Mutating a nanobody against a DUF952 protein

The starting design was a nanobody whose three binding loops, the CDRs, rested against helices and loops of its target, a DUF952 domain-containing protein from the Terrabacteria group. All structures and binding effects described here were predicted by computer, not measured in a laboratory.

Target sequence, possibly one domain of the protein: MSMILHIAYRAQWERGQAEGAYQAESLATQGFIHTSRPDQLLGVANAIFKGQTDLVLLYVDPGKVSAEIKYEVPSGSHEAFPHIYGLLSTSAVIKVVDFLPDDNGLFALPADLASPE

Starting nanobody: QVQLQESGGGLVQAGGSLRLSCAASGRTSSIFAYGWFRKAPGKEREFVAAIYWRSGTTYYADSVKGRFAFSRDNAKNTVYLQMNSLKPEDTAVYYCVAGDPWYGGIYDEKDYHYWGQGTQVTVSS

Modelled complex:
């Protein structure tokens, strides 16, 4: 699967839908929007977003993203993450789901993101 | 903008303890993590400890693991660094930091956008 994922605050996604393009605060502060492969999602969610109930998960088709996508390794990591260097057109977002934690504040991988064999 | 105010530094004998505090104010809702870096004379600035704010997950430099404990008070927007079993090698200016380091990047000072003015910790032998 070539799909990449973005954890977004619901209000920011809704603003992006109204404007036709989504941006996260990291675009202004770091120059890119953070995304994850499916196998990277839960590590990010449970480390950074634990317990938050105002999130949606954006399913992004990288073939529809007009901005450059770079896979880059954060300092202190051995793992490259996809970075979108520009606004994310809402036409590149092919699915949006509520992304809610369990009673312990932890997230689970949505069933449709099970790794293909 | 986020403002960070450190307190709790000072002079202490080797083996003693100090607790550093860092109160955050301003637009803190975008902050993913808080941390502490330190700068000793003749050395490069180095990572000490950090916490992802929402999850409470903490990380420590190997040199302080087991001696320092990072904690938070959500109601006061304040983080604390409890420093026990202090050694002369811990002498440094300690900086409270805040930012949005991505997963795996919590050790990297470039991902912390807001820095306090620093508080001196001096450990005498």
């Amino acid at each position: 699967m070539s799909m990449i994922l973005h954890i977004a605050y619901r209000a920011q996604w809704e603003r992006g839908q109204a404007e036709g393009a989504y941006q996260a605060e990291s675009l202004a502060t770091q120059g890119f929007i953070h995304t994850s492969r499916p196998d990277q999602l839960l590590g990010v969610a449970n480390a950074i977003f634990k317990g938050q109930t105002d999130l949606v998960l954006l399913y992004v088709d990288p073939g529809k993203v007009s901005a450059e996508i770079k896979y880059e390794v954060p300092s202190g990591s051995h793992e490259a993450f996809p970075h979108i260097y520009g606004l994310l057109s809402t036409s590149a977002v092919i699915k949006v789901v509520d992304f809610l934690p369990d009673d312990n504040g932890l997230f689970a991988l949505p069933a449709d993101l099970a790794s293909p064999e | 903008q986020v403002q960070l105010q450190e307190s709790g530094g000072g002079l202490v004998q080797a083996g003693g303890s100090l607790r550093l505090s860092c109160a955050a104010s301003g637009r803190t809702s975008s902050i993913f993590a808080y941390g502490w870096f330190r700068k000793a004379p003749g050395k490069e600035r180095e990572f000490v400890a950090a916490i992802y704010w929402r999850s409470g997950t903490t990380y420590y430099a190997d040199s302080v693991k087991g001696r320092f404990a990072f904690s938070r008070d959500n109601a006061k927007n304040t983080v604390y660094l409890q420093m026990n079993s202090l050694k002369p090698e811990d002498t440094a200016v300690y900086y409270c930091v805040a930012g949005d380091p991505w997963y795996g990047g919590i050790y990297d000072e470039k991902d912390y956008h807001y820095w306090g003015q620093g508080t001196q910790v001096t450990v005498s032998s």

Residues are numbered sequentially along each chain, without an antibody numbering scheme. The nanobody's Phe32, Tyr52, Trp102 and Tyr103 gathered around a largely nonpolar target patch containing Val44, Ala47 and Ile48. Nearby, its Arg54 lay against target Gln52, while its Ser55, Asp100 and Asp108 hydrogen-bonded to the target's Ala47 backbone, Thr29 and Ser75, respectively. Each variant carried two nanobody mutations and was compared with the baseline, the best design up to that point.

The first variant combined Pro101Arg and Asp111Asn in CDR3, where the proline grazed target Ile48 and the aspartate grazed target Gln30. The modelled interface deteriorated, and no reliable pose emerged. Proline restricts the backbone, so its removal may have loosened the loop, though the altered charges could also have mattered.

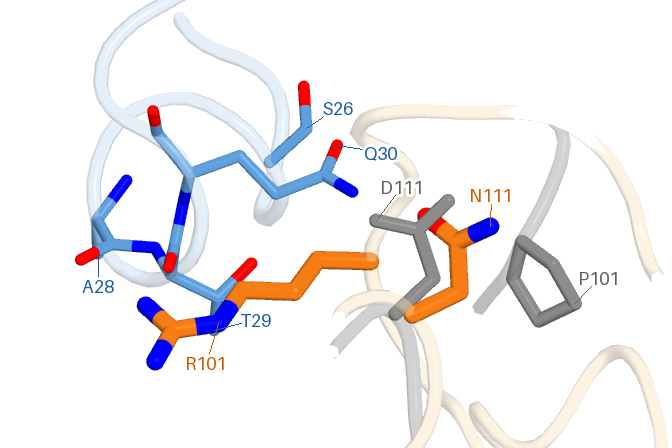
Asp111Asn and Pro101Arg laid onto the earlier pose near target Ser26, Thr29 and Gln30, with old side chains gray, new ones orange and target residues blue. Only one of the repeated predictions is pictured each time, with dashes for its possible hydrogen bonds; the text follows the consensus of the predictions, so the two can differ.

Phe32Val shrank a CDR1 residue that rested on target Ile48, while Gly105Phe added a ring where CDR3 skimmed target Pro74 and Ser75. This pair also made the modelled interface deteriorate. The nanobody could not be placed with confidence; valine may have been too short, or phenylalanine too bulky for the glycine's spot.

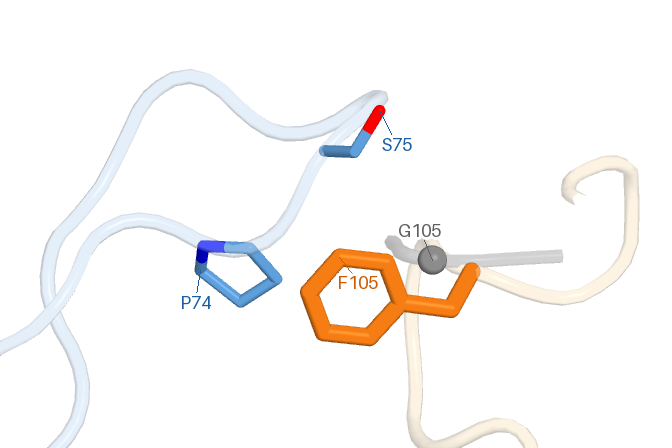
Gly105Phe beside target Pro74 and Ser75.

Next, Phe32Leu replaced the same ring on target Ile48. It came with Ser55Ala in CDR2, where serine had bonded to the target's Ala47 backbone and leaned on Lys50. The modelled interface improved greatly, and this variant became the baseline. Leu32 kept the Ile48 contact, and Ala55 touched both Ile48 and Lys50. The nanobody's Thr57 took over the bond to Ala47, and its Asp100 backbone bonded to target Gln30. Compact nonpolar side chains may have let the loops settle better, but neither mutation can be credited alone.

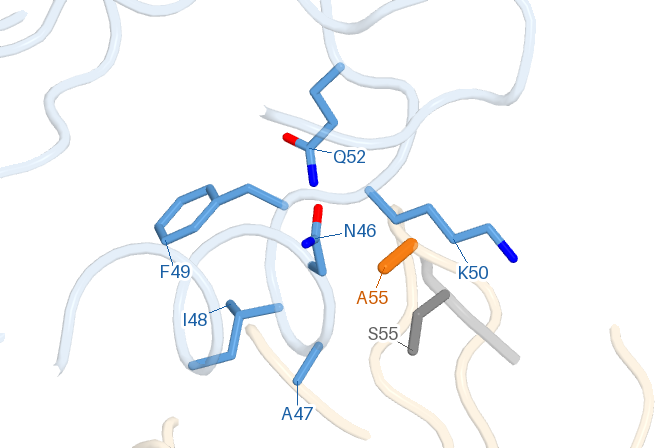
Ser55Ala near target Ala47, Ile48 and Lys50.

Leu32Phe restored the ring at target Ile48, alongside Arg54Lys in CDR2. In this baseline, the arginine hydrogen-bonded to target Gln52 and formed a salt bridge with target Asp54. The modelled interface deteriorated. Phe32 still met Ile48, but Lys54 merely lay against Gln52. Lysine keeps the positive charge, yet probably could not bridge partners as arginine's broad guanidinium group does.

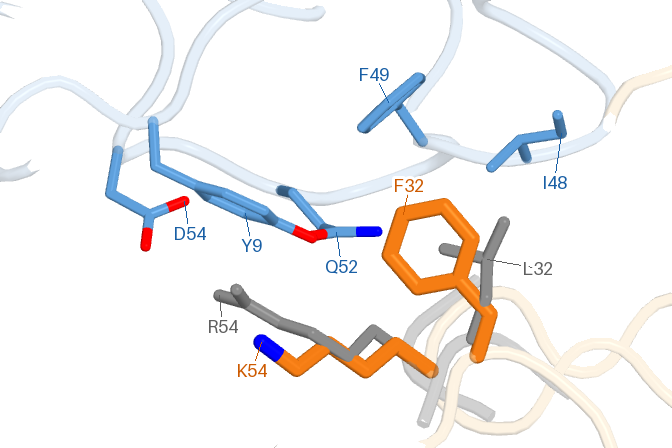
Arg54Lys and Leu32Phe near target Ile48, Gln52 and Asp54.

Ala55Glu put a charge where alanine touched target Ile48 and Lys50, and Gly105Ser changed a residue now bonded, backbone to backbone, with target Ser75. A sharp deterioration of the modelled interface followed, with no dependable pose. Despite the nearby lysine, glutamate may have been too large and polar, and serine may have disturbed a backbone shape that suited glycine.

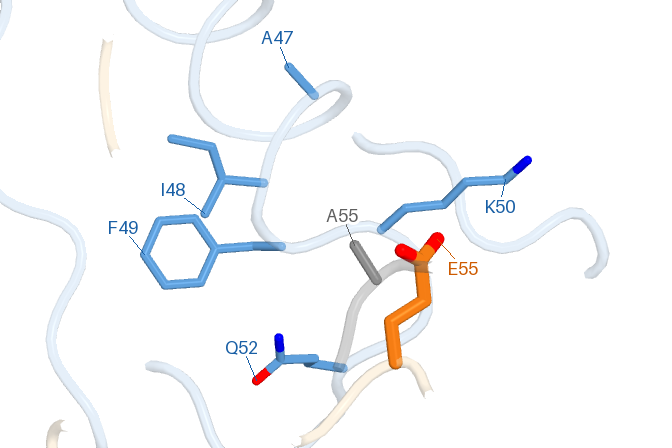
Ala55Glu near target Ile48 and Lys50.

Ala55Ser returned a hydroxyl to the site by target Ile48 and Lys50, while Thr57Gln lengthened the CDR2 residue bonded to the target's Ala47 backbone. Here the modelled interface deteriorated. Ser55 reclaimed that bond but left Ile48, and Gln57 only brushed Ala47. The earlier division of labour, with alanine packing and threonine bonding, seemed preferable, even though the nanobody's Arg27 gained a salt bridge to target Glu25.

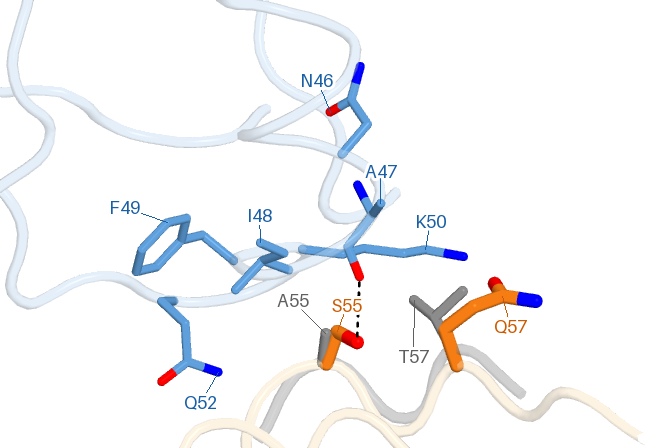
Ala55Ser and Thr57Gln near target Ala47, Ile48 and Lys50.

Trp102Phe and Tyr103Ser reduced neighbouring CDR3 aromatics. The tryptophan had covered target His34, Val44, Ile48 and Phe49, and the tyrosine Gly43, Val44 and Ala47. Together they caused the modelled interface to deteriorate. Phe102 no longer reached Phe49, and Ser103 made only glancing contacts. The nanobody's Tyr52 also left target Ala47, and its Asp100 lost its bonds to target Gln30. Poorer coverage of the nonpolar patch was a likely cause.

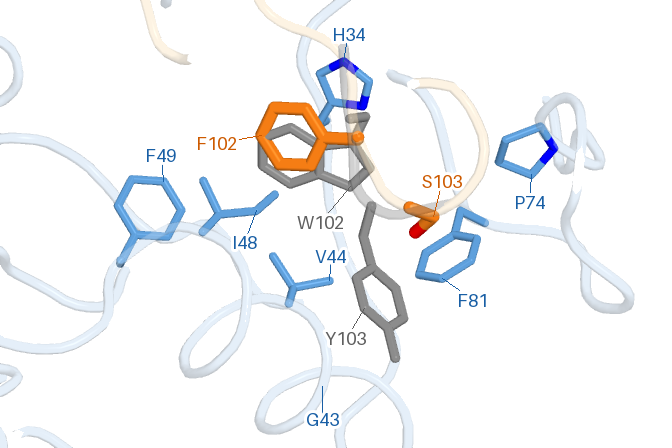
Trp102Phe and Tyr103Ser near target His34, Val44, Ile48 and Phe49.

Asp100Glu and Asp111Glu each lengthened a CDR3 acid by one carbon. Asp100 had bonded to target Thr29 and Gln30, whereas Asp111 had no consistent partner. The modelled interface improved, and both mutations joined the baseline. Glu100 kept the Thr29 bond and lay against Gln30 without bonding to it, while Glu111 reached target Ser75. The nanobody's Arg54 and Trp102 gained contacts with target Tyr9 and Phe81, respectively, and its Asp108 bonded to the target's Gly76 backbone. The extra reach may have allowed a better seating.

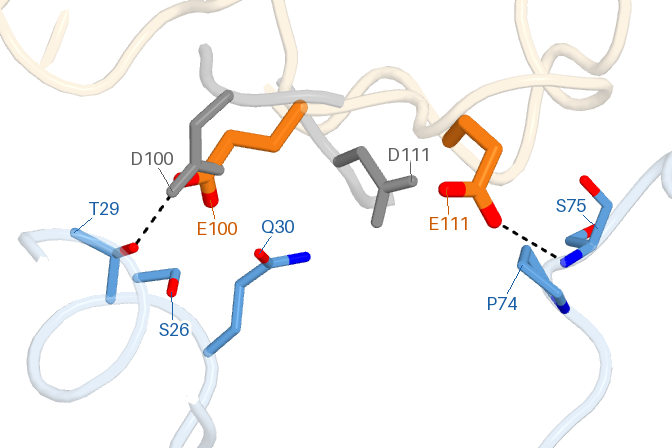
Asp100Glu and Asp111Glu near target Thr29, Gln30 and Ser75.

Ser30Gly removed a CDR1 side chain that grazed target Glu25 and Thr29, and Glu111Asp shortened the acid resting on target Ser75. The modelled interface deteriorated markedly. Gly30 still skimmed Glu25, Asp111 scarcely reached Ser75, and the nanobody's Asp108 lost its hold on target Gly76. This suggested that length mattered at position 111, although glycine may also have loosened CDR1.

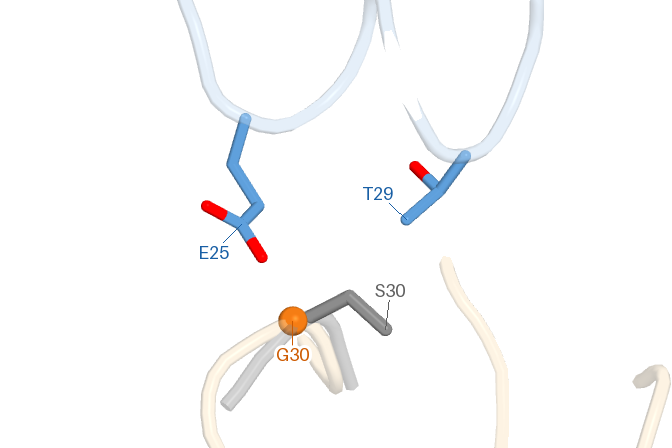
Ser30Gly beside target Glu25 and Thr29.

Ser29Thr enlarged a CDR1 residue in faint contact with target Glu25, and Glu100Leu removed the carboxylate bonded to target Thr29. The result was a large deterioration of the modelled interface. The new threonine found no steady partner. Leu100 lay against target Glu25, Ser26, Thr29 and Gln30 and bonded to Gln30 through its backbone, but the Thr29 bond vanished, as did the nanobody's Asp108 and Glu111 contacts with target Gly76 and Ser75, respectively. Nonpolar packing was probably a poor substitute on this polar helix.

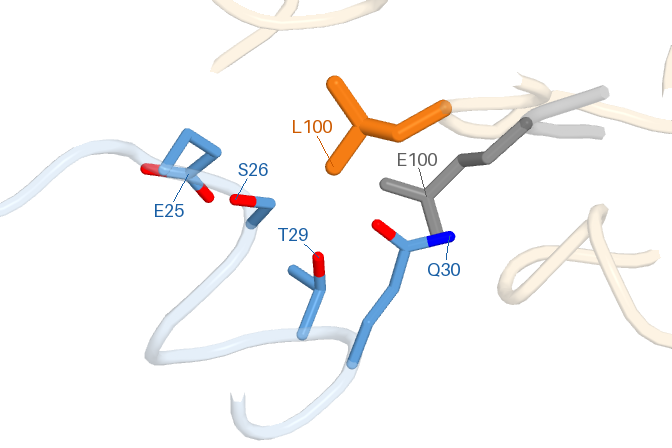
Glu100Leu near target Glu25, Ser26, Thr29 and Gln30.

Glu100Tyr put a ring in place of the acid at target Thr29 and Gln30. Its companion, Trp102Leu, shrank the residue spanning target His34, Val44, Ile48, Phe49 and Phe81. The modelled interface deteriorated severely, leaving no trustworthy pose. Polar and nonpolar anchors had been changed at once, and either loss might have been responsible.

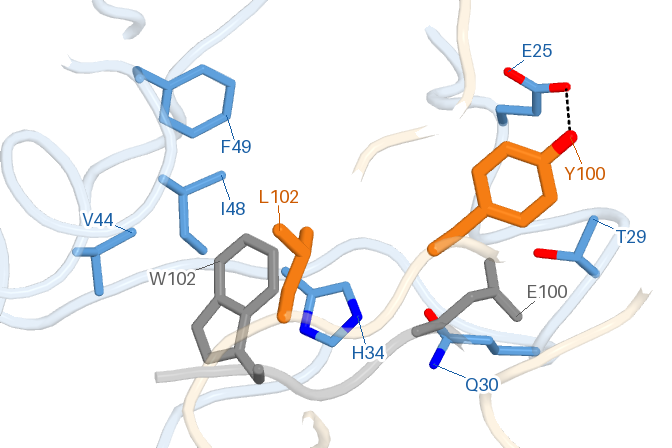
Trp102Leu and Glu100Tyr near target Thr29, Gln30, His34 and Ile48.

Tyr52Trp enlarged the CDR2 ring on target Ala47 and Ile48, while Tyr103Val trimmed the CDR3 residue on target Gly43, Val44, Ala47 and Phe81. With these, the modelled interface improved, giving a new baseline. Trp52 kept the same partners, Val103 packed only against Val44, and the nanobody's Gly105 regained its backbone bond to target Ser75. However, its Ala55 left target Ile48, its Thr57 lost the Ala47 bond, and its Trp102 left Phe49. The contacts did not readily explain the gain; perhaps the redistributed bulk fitted better.

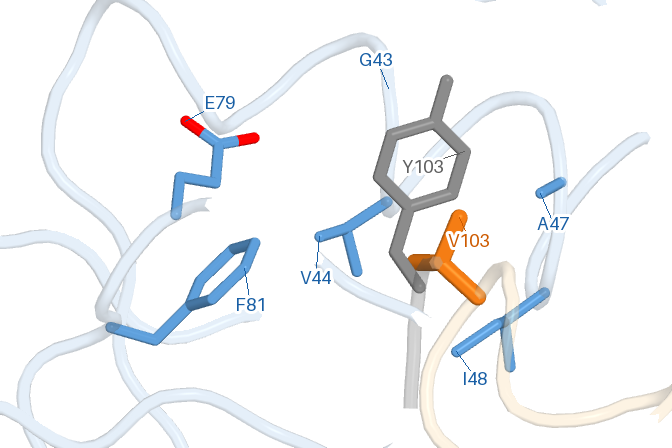
Tyr103Val near target Gly43, Val44, Ala47 and Phe81.

Leu32Phe was tried again, now that leucine only grazed target Ile48, together with Glu100Arg, which reversed the charge at target Thr29 and Gln30. The modelled interface deteriorated substantially. Phe32 packed against target Ile48 and Phe49, but Arg100 abandoned its predecessor's partners and lay against Glu25. Hydrogen bonds from the nanobody's Ser29 to target Glu25 and its Arg54 to target Tyr9 also disappeared. The polar losses apparently outweighed the added packing.

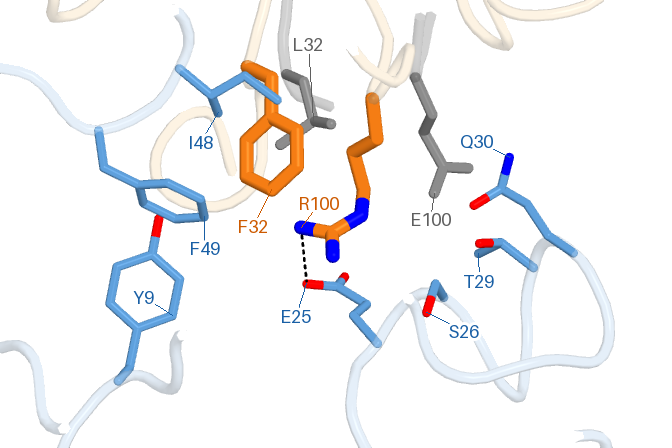
Glu100Arg and Leu32Phe near target Glu25, Thr29, Ile48 and Phe49.

Ser29Gly removed the serine bonded to target Glu25, and Ala55Ser altered the alanine resting on target Lys50. Again the modelled interface deteriorated. Gly29 hardly touched Glu25, while Ser55 kept the Lys50 contact and bonded to the target's Ala47 backbone. That new bond apparently did not make up for the lost one.

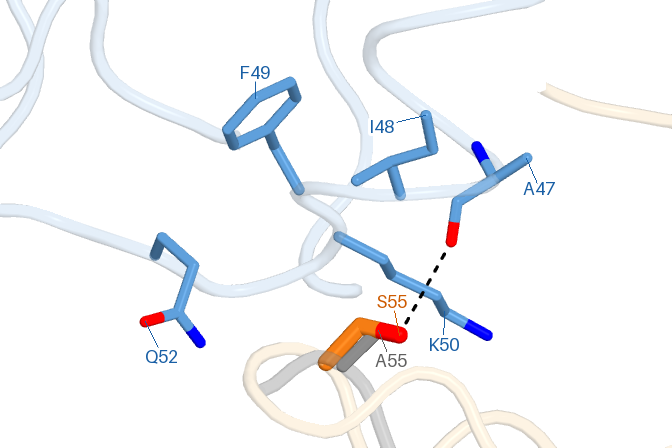
Ala55Ser near target Ala47 and Lys50.

Arg54Lys was next paired with Ala55Pro. The arginine bonded to target Tyr9 and Gln52 and salt-bridged target Asp54, while the alanine touched target Lys50. Deterioration of the modelled interface was pronounced. Lys54 retained only packing against Gln52. Pro55 and the nanobody's Val103 both reached target Ile48, but its Gly105 lost the bond to target Ser75. Losing arginine's network probably hurt, and proline may have strained CDR2.

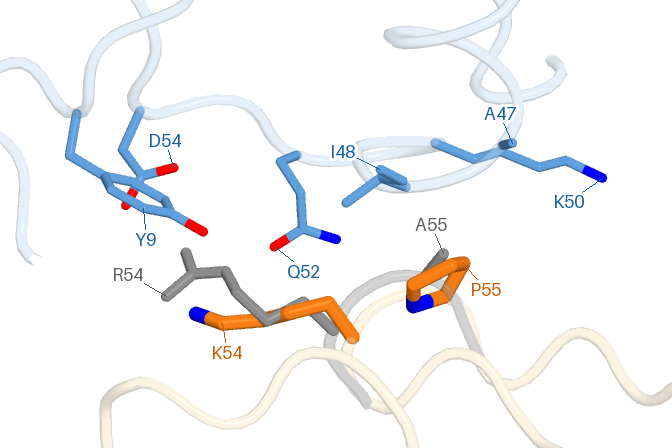
Arg54Lys and Ala55Pro near target Tyr9, Lys50, Gln52 and Asp54.

Arg54Asn placed a short, neutral residue in that network with target Tyr9, Gln52 and Asp54, while Val103Ser made the residue on target Val44 polar. The modelled interface deteriorated heavily. Asn54 still bonded to Gln52 but missed Tyr9 and Asp54, and Ser103 left Val44, only brushing target Ile48 and Ser77. The nanobody's Ser29 also lost its bond to target Glu25. Both replacements seemed to lack the reach and chemistry of the originals.

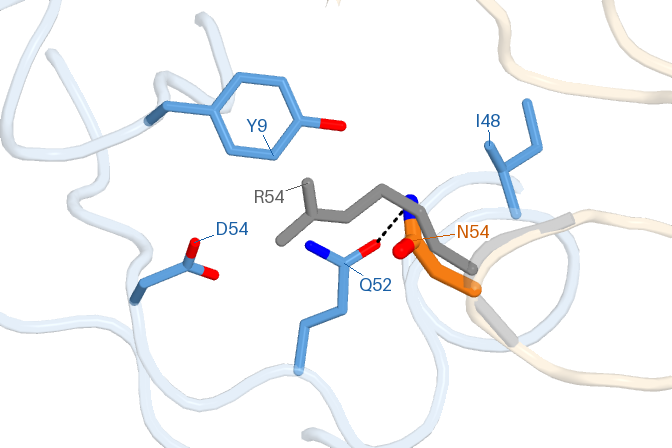
Arg54Asn near target Tyr9, Gln52 and Asp54.

The best design overall was therefore the baseline carrying Phe32Leu, Tyr52Trp, Ser55Ala, Asp100Glu, Tyr103Val and Asp111Glu. Its modelled interface was greatly improved over the start and was predicted with confidence.

Final nanobody: QVQLQESGGGLVQAGGSLRLSCAASGRTSSILAYGWFRKAPGKEREFVAAIWWRAGTTYYADSVKGRFAFSRDNAKNTVYLQMNSLKPEDTAVYYCVAGEPWVGGIYDEKEYHYWGQGTQVTVSS

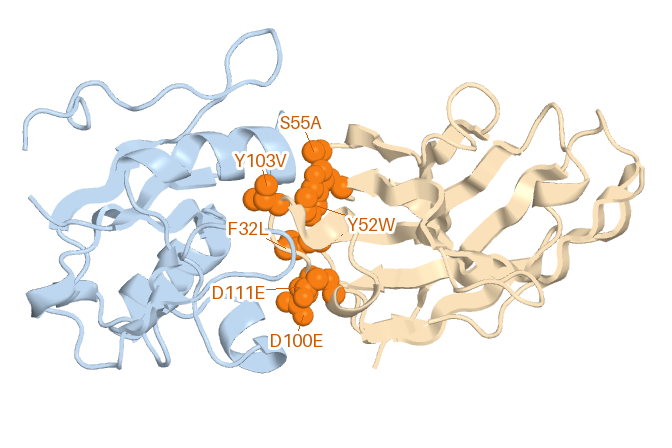
The final complex, with the target pale blue, the nanobody pale orange and side chains that differ from the start as orange spheres.

Because mutations came in pairs, preferences at single positions remained inferences. The predictions favored covering the target's nonpolar patch with the nanobody's Trp102 over His34, Val44, Ile48, Pro74 and Phe81, its Trp52 over Ala47 and Ile48, and its compact Val103 on Val44, with leucine at position 32 and alanine at 55. Around this core, they favored polar nanobody residues with the reach to meet their partners: Arg54 for target Tyr9, Gln52 and Asp54, Glu100 for target Thr29, and Ser29 for target Glu25. The target's Ser75 was best met by the nanobody's Gly105 backbone, Asp108 and Glu111. On the nanobody, the predictions argued against replacing Arg54 even with lysine, losing the acid at 100, shrinking Trp102, placing serine at 103, adding a side chain at 105, or putting a polar residue or proline at 55.